# Minibinder edits against an ArsR-family regulator

The binder covers a mostly helical surface of an ArsR-family DNA-binding transcriptional regulator from Actinomycetota. Two stretches of the target, far apart in sequence, form a hydrophobic patch bordered by histidines and charged side chains. The 76-residue minibinder meets it mainly with its first two helices.

Target sequence: MSSHSDIALDGCTVRVVDASKVAAVHERMPDPREVHDTAEVFGLLSDPGRLRLLLALLDGEMCVCDLAAVTGQSESATSHALRLLRAHRIVTVRRSGRMAYYRLEDAHVRLLLDVALAHSEHTRPIHPEGAPERADVGRTAGGGAAG

Starting design: SGNPVMNAAMVLFGAILQNEDYPLAEEFLRIFFENFGLPEELFEEYREELREIFRTKDHKGRKRLRRELRELAAAQ

Structure prediction before any mutation:
Amino acid sequence: MSSHSDIALDGCTVRVVDASKVAAVHERMPDPREVHDTAEVFGLLSDPGRLRLLLALLDGEMCVCDLAAVTGQSESATSHALRLLRAHRIVTVRRSGRMAYYRLEDAHVRLLLDVALAHSEHTRPIHPEGAPERADVGRTAGGGAAG
Amino acid sequence: SGNPVMNAAMVLFGAILQNEDYPLAEEFLRIFFENFGLPEELFEEYREELREIFRTKDHKGRKRLRRELRELAAAQ
Repeated sequence: MSSHSDIALDGCTVRVVDASKVAAVHERMPDPREVHDTAEVFGLLSDPGRLRLLLALLDGEMCVCDLAAVTGQSESATSHALRLLRAHRIVTVRRSGRMAYYRLEDAHVRLLLDVALAHSEHTRPIHPEGAPERADVGRTAGGGAAG
Repeated sequence: SGNPVMNAAMVLFGAILQNEDYPLAEEFLRIFFENFGLPEELFEEYREELREIFRTKDHKGRKRLRRELRELAAAQ
């Protein structure tokens, strides 16, 4: 006799060790669609090109041509990436005349990006001109390099 | 429920809490409060709760904190 027990989950009998914990976790598990959609967010951020576009947008909205210039990507590749991000509601667009200006969708997107950067280097981009300007971090963390 | 971007952020916070990285957990809390425009007095209350959760290794407190942050964001 093993230390397992049998419980019913989703109409199937399964063998488990800690039945009460398994049942509790199963009950609190987000539905499969929520899990899938959350995983897609991480997938969208896994591409350095898309991530650089999003990081550029932390400082405010930008048009496609300026985003392409900042990231060093073609306008075609930039437009494609932005359409994908928009389809997943990571960014949104405002149109003014012939210009399309992209921005981060909301505070949730900003939160996710800021946390990811804090984990990586504990510094935040201060200036949109490429490499972060690190001289100013000396007031809070000591020492930095000019960007 | 609901917002997959918020869900992703909470996954990261859960990982920070599980790794017992207090400096990064506090930084997450600061970023959270700034991004949702929440009051500084309330931030200080949550920072003290976070400090106590880490000091006592309160695993139930970790789950409660994550739930409360979701509620604060939803109220905005």

All structures and effects on binding here are computed predictions, not measurements. Each candidate is made from the working design, the best so far, and ranked against it. Edited positions always belong to the binder, and the residues they contact belong to the target.

## 1. Positions 16 and 31

The first candidate changes isoleucine 16 to tyrosine and isoleucine 31 to methionine. In helix 1, Ile16 only grazes the target's Val115, while Ile31 in helix 2 rests against Asp114 and Val115.

It ranks better and becomes the working design. Tyr16 settles against Val115 and hydrogen-bonds to His119, and Met31 extends to Ala118, although the binder's Leu12 and Glu27 lose some packing. Longer reach may help at either position, but the two effects cannot be separated.

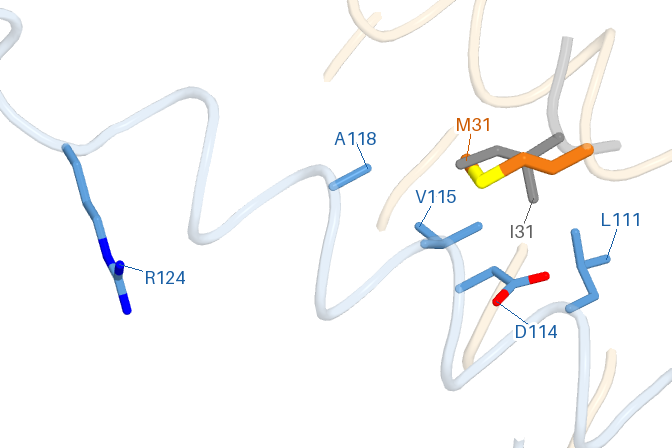
Isoleucine 31 to methionine near the target's Asp114, Val115 and Ala118, with the old side chain gray, the new one orange and target residues blue. Here and below, any dashes link polar atoms that lie close in one sampled model; some don't hold up in repeat predictions, and the text doesn't count them.

## 2. Positions 6 and 31

Here the edits are methionine 6 to isoleucine and methionine 31 to isoleucine. Met6, in helix 1, touches the target's His108, and Met31 spans Asp114, Val115 and Ala118.

The ranking is about the same, so neither edit is kept. Ile6 still meets His108, Ile31 gives up Ala118, and small gains and losses appear elsewhere. The contact with Ala118 seems dispensable, unless other shifts compensate for it.

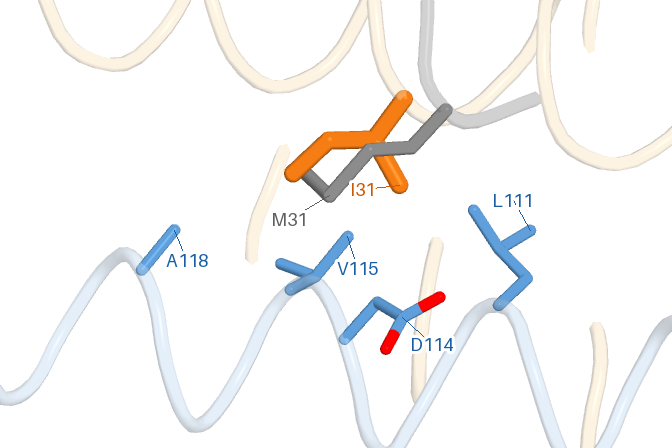
Methionine 31 to isoleucine beside the target's Asp114, Val115 and Ala118.

## 3. Positions 9, 24 and 35

This candidate combines alanine 9 to threonine, leucine 24 to alanine and asparagine 35 to aspartate. Ala9 in helix 1 faces the target's Leu111 and Leu112. In helix 2, Leu24 contacts His119 and His122, while Asn35 lies against Arg110 and Leu111 and hydrogen-bonds to Arg110 and Asp114.

It ranks about level, and the working design stands. Thr9 keeps both leucines, and Ala24 only brushes His122. Asp35 loses the hydrogen bonds and puts negative charge near Asp114. That looks unfavorable, so the contacts leave the even result unexplained.

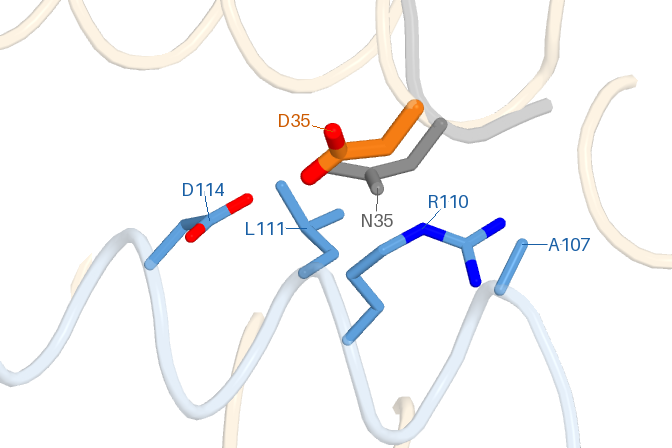
Asparagine 35 to aspartate among the target's Arg110, Leu111 and Asp114.

## 4. Positions 6, 21 and 68

The edits are methionine 6 to phenylalanine, aspartate 21 to asparagine and glutamate 68 to arginine. Met6 leans on the target's His108, Asp21 skims His122 from a loop, and Glu68 in helix 4 has no regular partner.

The candidate ranks better, and all three edits carry forward. Phe6 contacts Leu111 as well as His108, while Asn21 and Arg68 make no lasting contact. The ring's broader hydrophobic face is a plausible cause, though the accompanying charge changes could contribute.

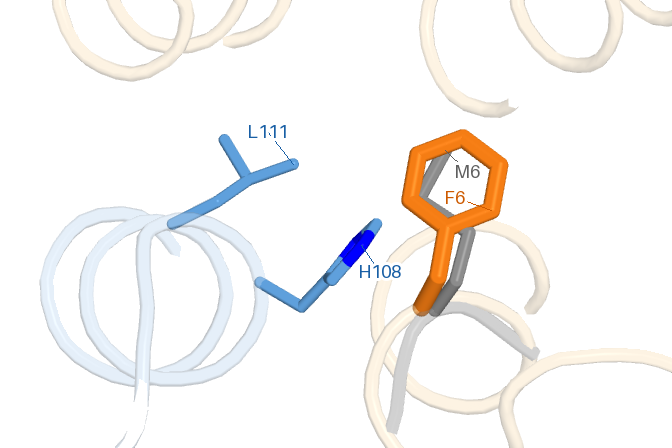
Methionine 6 to phenylalanine next to the target's His108 and Leu111.

## 5. Positions 35 and 36

Two neighbors in helix 2 change: asparagine 35 to histidine and phenylalanine 36 to histidine. Asn35 touches the target's Arg110 and hydrogen-bonds to Asp114, and Phe36 covers Ala107 and His108.

The pair ranks far worse and is dropped. His35 retains those contacts and adds Leu111, but His36 loses Ala107 and the binder's Met31 loses Ala118. A smaller, more polar ring at 36 may cover this spot poorly, though His35 could share the blame.

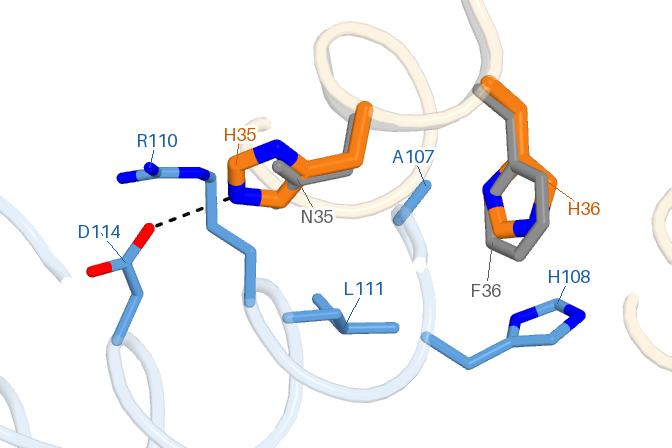
Asparagine 35 to histidine and phenylalanine 36 to histidine along the target's Ala107, His108, Arg110 and Asp114.

## 6. Positions 27, 32 and 63

Next come glutamate 27 to arginine, phenylalanine 32 to leucine and lysine 63 to arginine. In helix 2, Glu27 forms a salt bridge with the target's Arg134 and Phe32 presses against Leu111. Lys63, in helix 4, sits near the like-charged Arg28.

This set ranks far worse and is discarded. The prediction cannot place the binder reliably, so no new contacts can be read. Arg27 could turn attraction into repulsion, and Leu32 could weaken packing.

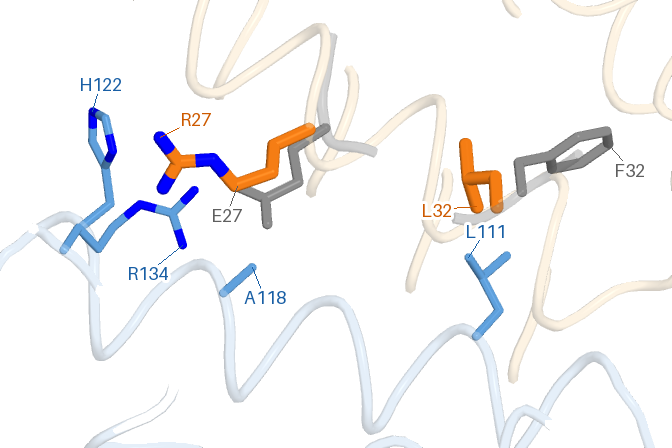
Glutamate 27 to arginine and phenylalanine 32 to leucine, overlaid on the earlier pose near the target's Leu111 and Arg134.

## 7. Position 32

The only edit is phenylalanine 32 to leucine, at the side chain resting on the target's Leu111.

It ranks far worse, again with an uncertain placement, and is not kept. This edit alone could therefore account for candidate 6. With its present neighbors, leucine may fill too little of the space the ring occupies.

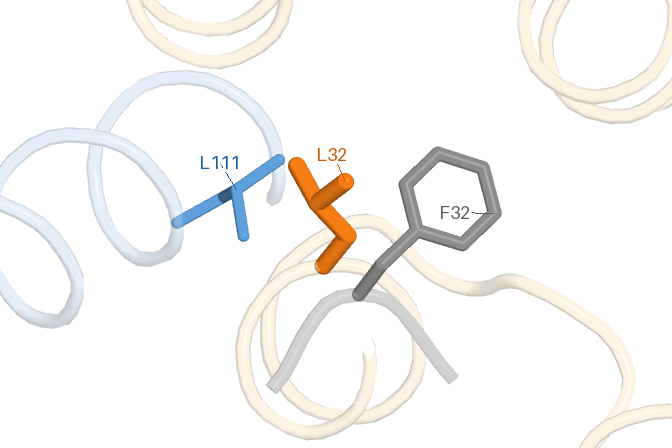
Phenylalanine 32 to leucine, overlaid on the earlier pose beside the target's Leu111.

## 8. Position 8

This candidate changes alanine 8 to tryptophan. The methyl group of Ala8, in helix 1, nestles among the target's Val41, Phe42 and Leu112.

The result ranks far worse, and alanine stays. No dependable binding arrangement emerges. The site is hydrophobic but probably too tight for an indole ring, which would push the helix away.

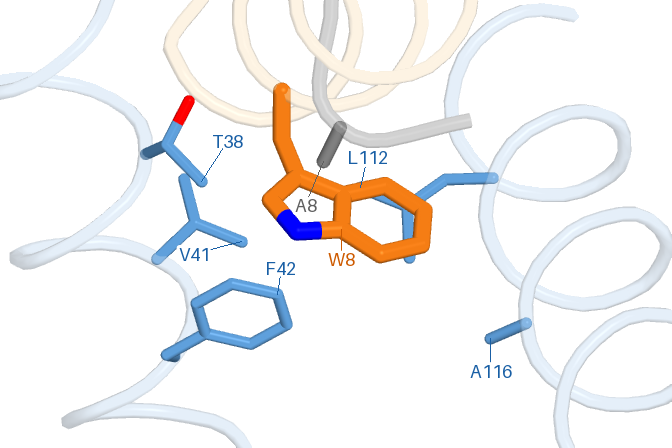
Alanine 8 to tryptophan among the target's Val41, Phe42 and Leu112.

## 9. Positions 4, 32 and 63

The edits are proline 4 to leucine, phenylalanine 32 to isoleucine and lysine 63 to glutamine. Pro4, at the start of helix 1, touches the target's Asp37 and Val41. Phe32 meets Leu111, and Lys63 lies near Arg28.

Together they rank far worse and are set aside, with the binder's position unresolved. Losing the ring at 32 echoes candidate 7, but removing a proline suited to the start of a helix may also matter.

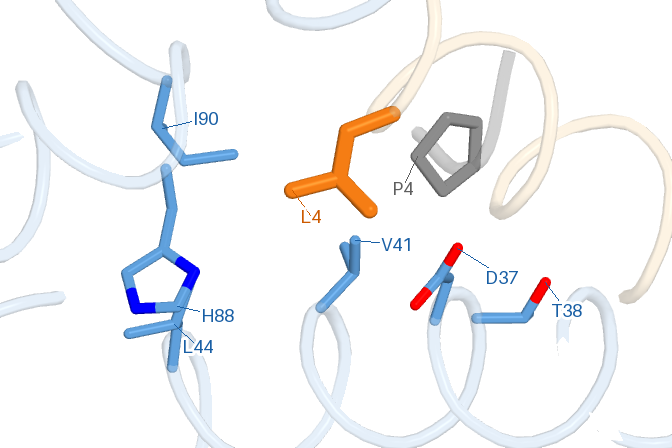
Proline 4 to leucine, overlaid on the earlier pose near the target's Asp37 and Val41.

## 10. Positions 16, 27 and 63

This candidate carries tyrosine 16 to tryptophan, glutamate 27 to glutamine and lysine 63 to glutamate. Tyr16 contacts the target's Val115 and hydrogen-bonds to His119, Glu27 pairs with Arg134, and Lys63 is close to Arg28.

The ranking hardly moves, leaving the working design unchanged. Trp16 lies against Val115 and His119 without the hydrogen bond, Gln27 just reaches Ala118, and Glu63 finds no stable partner. Neither the hydrogen bond nor the salt bridge appears essential, although the edits could offset one another.

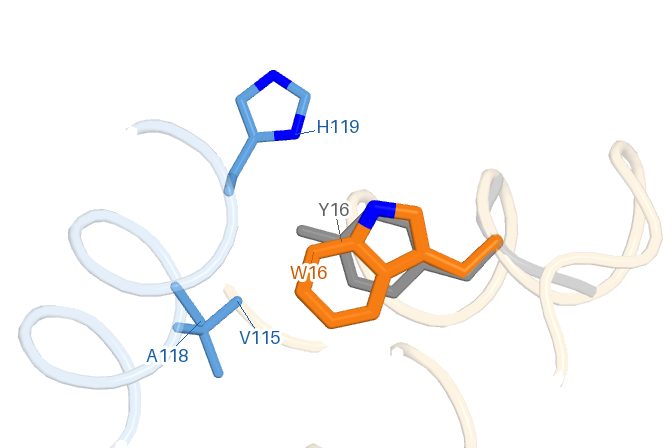
Tyrosine 16 to tryptophan near the target's Val115 and His119.

## 11. Position 12

The single edit is leucine 12 to tyrosine. From helix 1, Leu12 currently contacts only the target's Val115.

Tyrosine ranks better and enters the working design. It reaches Phe42, Val115, Ala116 and His119, bridging both stretches of the target surface. The ring probably fills space that leucine leaves open, outweighing some packing lost at the binder's Asn7, Tyr16 and Leu24.

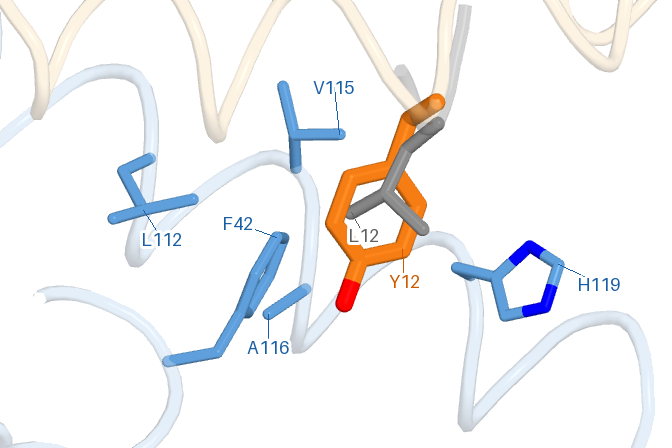
Leucine 12 to tyrosine among the target's Phe42, Val115, Ala116 and His119.

## 12. Positions 32, 36 and 51

The edits are phenylalanine 32 to leucine, phenylalanine 36 to tyrosine and arginine 51 to tryptophan. Phe32 touches the target's Leu111, Phe36 covers Ala107 and His108, and Arg51 in helix 3 has no consistent contact.

This combination ranks better and is adopted in full. Leu32 keeps Leu111, Tyr36 preserves its packing and adds a hydrogen bond to His108, and Trp51 stays off the interface. The new bond may help, but no edit is isolated. Given candidate 7, leucine at 32 evidently depends on context: Tyr12, Tyr36 or Trp51 may compensate, though the contacts do not show how.

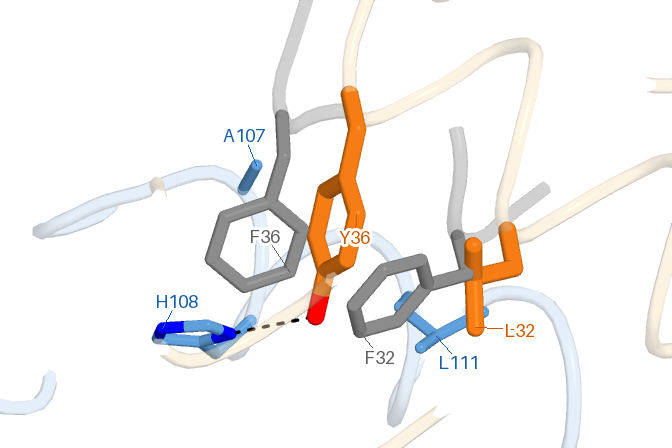
Phenylalanine 36 to tyrosine and phenylalanine 32 to leucine beside the target's Ala107, His108 and Leu111.

## 13. Positions 9 and 36

Here alanine 9 to isoleucine accompanies tyrosine 36 to glycine. Ala9 sits against the target's Leu111 and Leu112, and Tyr36 covers Ala107 and hydrogen-bonds to His108.

The candidate ranks far worse and is dropped, with no trustworthy placement. Glycine removes the whole side chain and may loosen the helix. Isoleucine could also crowd position 9, although the smaller threonine is tolerated in candidate 3.

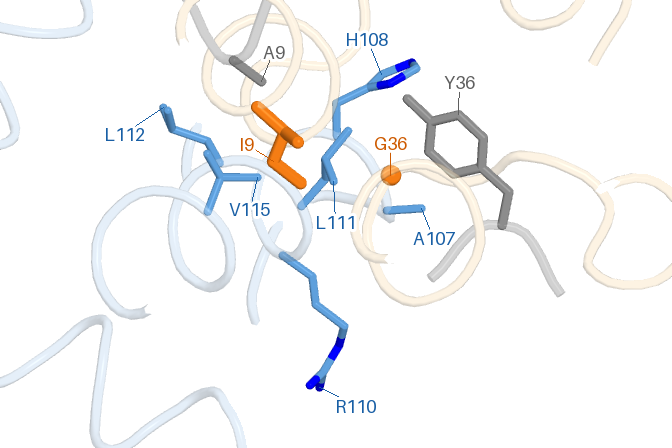
Tyrosine 36 to glycine and alanine 9 to isoleucine, overlaid on the earlier pose near the target's Ala107, His108, Leu111 and Leu112.

## 14. Positions 12 and 24

The edits are tyrosine 12 to phenylalanine and leucine 24 to serine. Tyr12 contacts the target's Phe42, Val115, Ala116 and His119, and Leu24 touches His122.

The two designs rank about equally, so the working design is retained. Phe12 keeps all of tyrosine's partners, while Ser24 loses His122. This suggests that the ring matters more than the hydroxyl at 12, and that packing at 24 adds little.

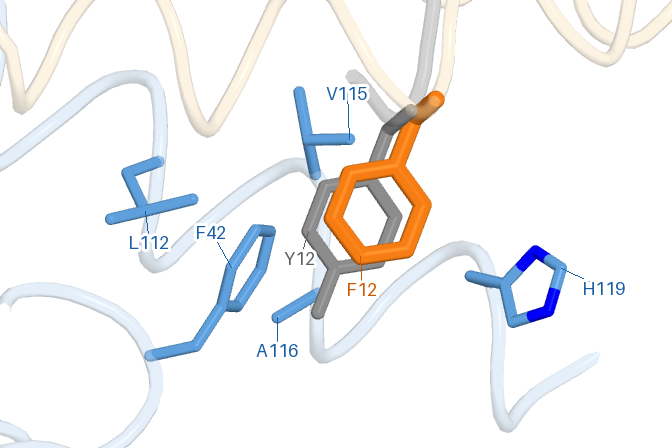
Tyrosine 12 to phenylalanine among the target's Phe42, Val115, Ala116 and His119.

## 15. Positions 7, 24 and 26

This candidate joins asparagine 7 to glutamine, leucine 24 to tyrosine and glutamate 26 to lysine. Asn7 in helix 1 lightly touches the target's Glu34 and Thr38, Leu24 meets His122, and Glu26 in helix 2 has no steady partner.

It ranks far worse and is not kept. The binder's placement is uncertain, and the modest original contacts do not explain the drop. Added bulk at 7 or 24 and the charge reversal at 26 are all possible causes.

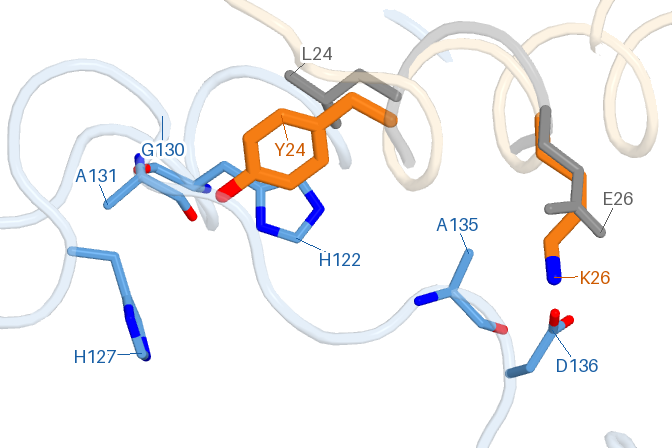
Leucine 24 to tyrosine and glutamate 26 to lysine, overlaid on the earlier pose near the target's His122, His127 and Asp136.

## 16. Positions 7, 12 and 36

The edits are asparagine 7 to phenylalanine, tyrosine 12 to leucine and tyrosine 36 to asparagine. Asn7 grazes the target's Glu34 and Thr38, Tyr12 spans Phe42, Val115, Ala116 and His119, and Tyr36 holds Ala107 and His108.

These rank far worse and are discarded, with no reliable complex predicted. Leu12 reverses the gain of candidate 11, and losing the ring at 36 probably compounds that. The effect of Phe7 cannot be separated.

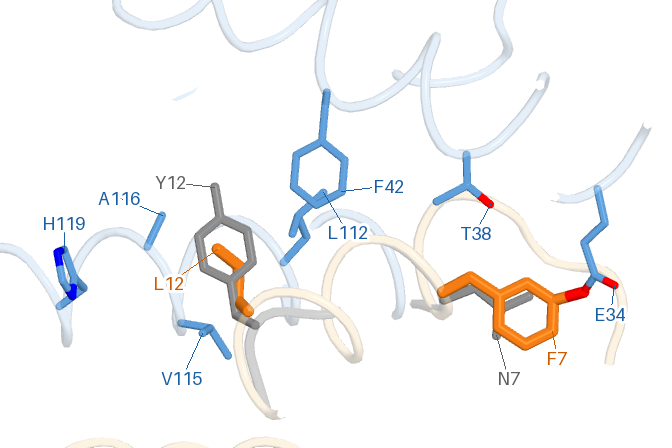
Tyrosine 12 to leucine and asparagine 7 to phenylalanine near the target's Glu34, Thr38, Phe42 and Val115.

## 17. Positions 24, 26 and 47

This candidate has leucine 24 to methionine, glutamate 26 to arginine and arginine 47 to methionine. Leu24 touches the target's His122, while Glu26 and helix 3's Arg47 make no persistent contact.

The set ranks far worse and is left behind, its placement unresolved. Contacts offer no explanation. As in candidate 15, position 26 turns positive, which might disturb the binder's own electrostatics, but that edit is never tested alone.

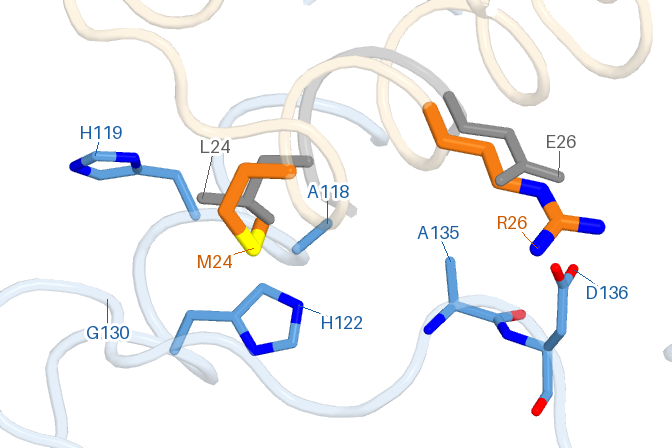
Leucine 24 to methionine and glutamate 26 to arginine, overlaid on the earlier pose near the target's His122 and Asp136.

## 18. Positions 7, 21 and 28

The edits are asparagine 7 to leucine, asparagine 21 to aspartate and phenylalanine 28 to alanine. Asn7 skims the target's Glu34 and Thr38, Asn21 has no regular partner, and Phe28 in helix 2 rests on Val115.

The candidate ranks far worse and is dropped, with no clear binding arrangement. Removing the ring at 28 probably leaves a cavity over Val115. However, every candidate that replaces Asn7 also falls sharply, so that edit remains a suspect.

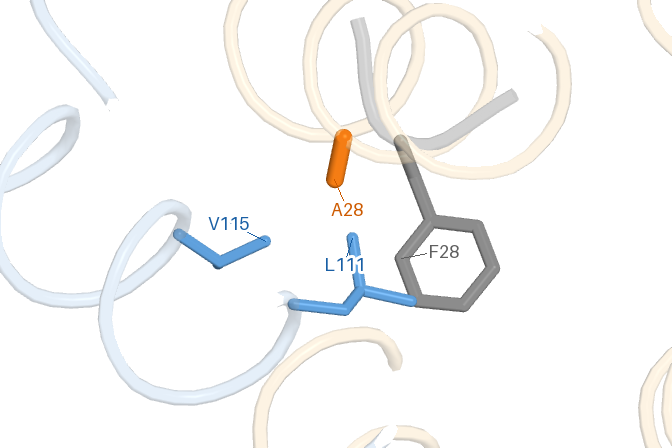
Phenylalanine 28 to alanine beside the target's Leu111 and Val115.

## The resulting design

Candidate 12 is the best overall, ranking far better than the start with a confidently predicted interface. It carries Phe6, Tyr12, Tyr16, Asn21, Met31, Leu32, Tyr36, Trp51 and Arg68.

Final sequence: SGNPVFNAAMVYFGAYLQNENYPLAEEFLRMLFENYGLPEELFEEYREELWEIFRTKDHKGRKRLRRRLRELAAAQ

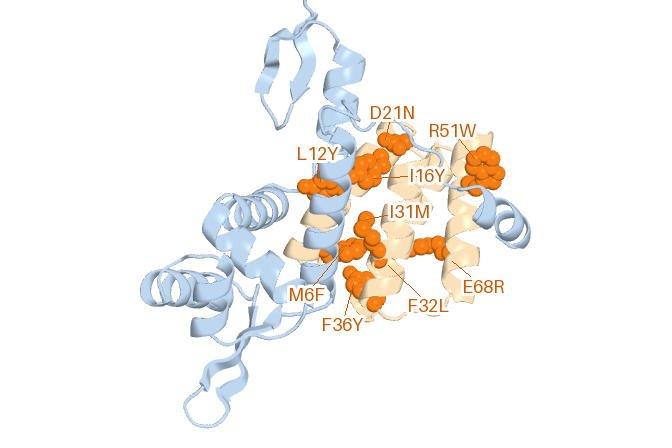
The whole final complex, with the target pale blue, the binder pale orange and side chains that differ from the start as orange spheres.

## What this target wants from a binder

The predictions favor close hydrophobic coverage of the target's Val41, Phe42, Leu111, Leu112 and Val115. On binder helix 1, that means Val5 and Val11 against the patch, small side chains at 8 and 9, and an aromatic ring at 12, the clearest single gain. Rings at 6 and 16, facing His108 and His119, also belong to improved designs, although neither is tested alone.

On helix 2, the predictions favor keeping Phe28 over Val115, a hydrophobic residue at 31, and phenylalanine or tyrosine at 36 against Ala107 and His108. Asn35 offers a hydrogen bond to Asp114, but this appears optional, as does packing at 24. Position 32 needs hydrophobic contact with Leu111, and leucine succeeds there only in a design that also has Tyr12, Tyr36 and Trp51.

The predictions argue against bulk at 8 and against shrinking 32 without other changes. With less certainty, because these edits come in groups, they also disfavor small or strongly polar residues at 36, alanine at 28, larger residues at 7 and positive charge at 26.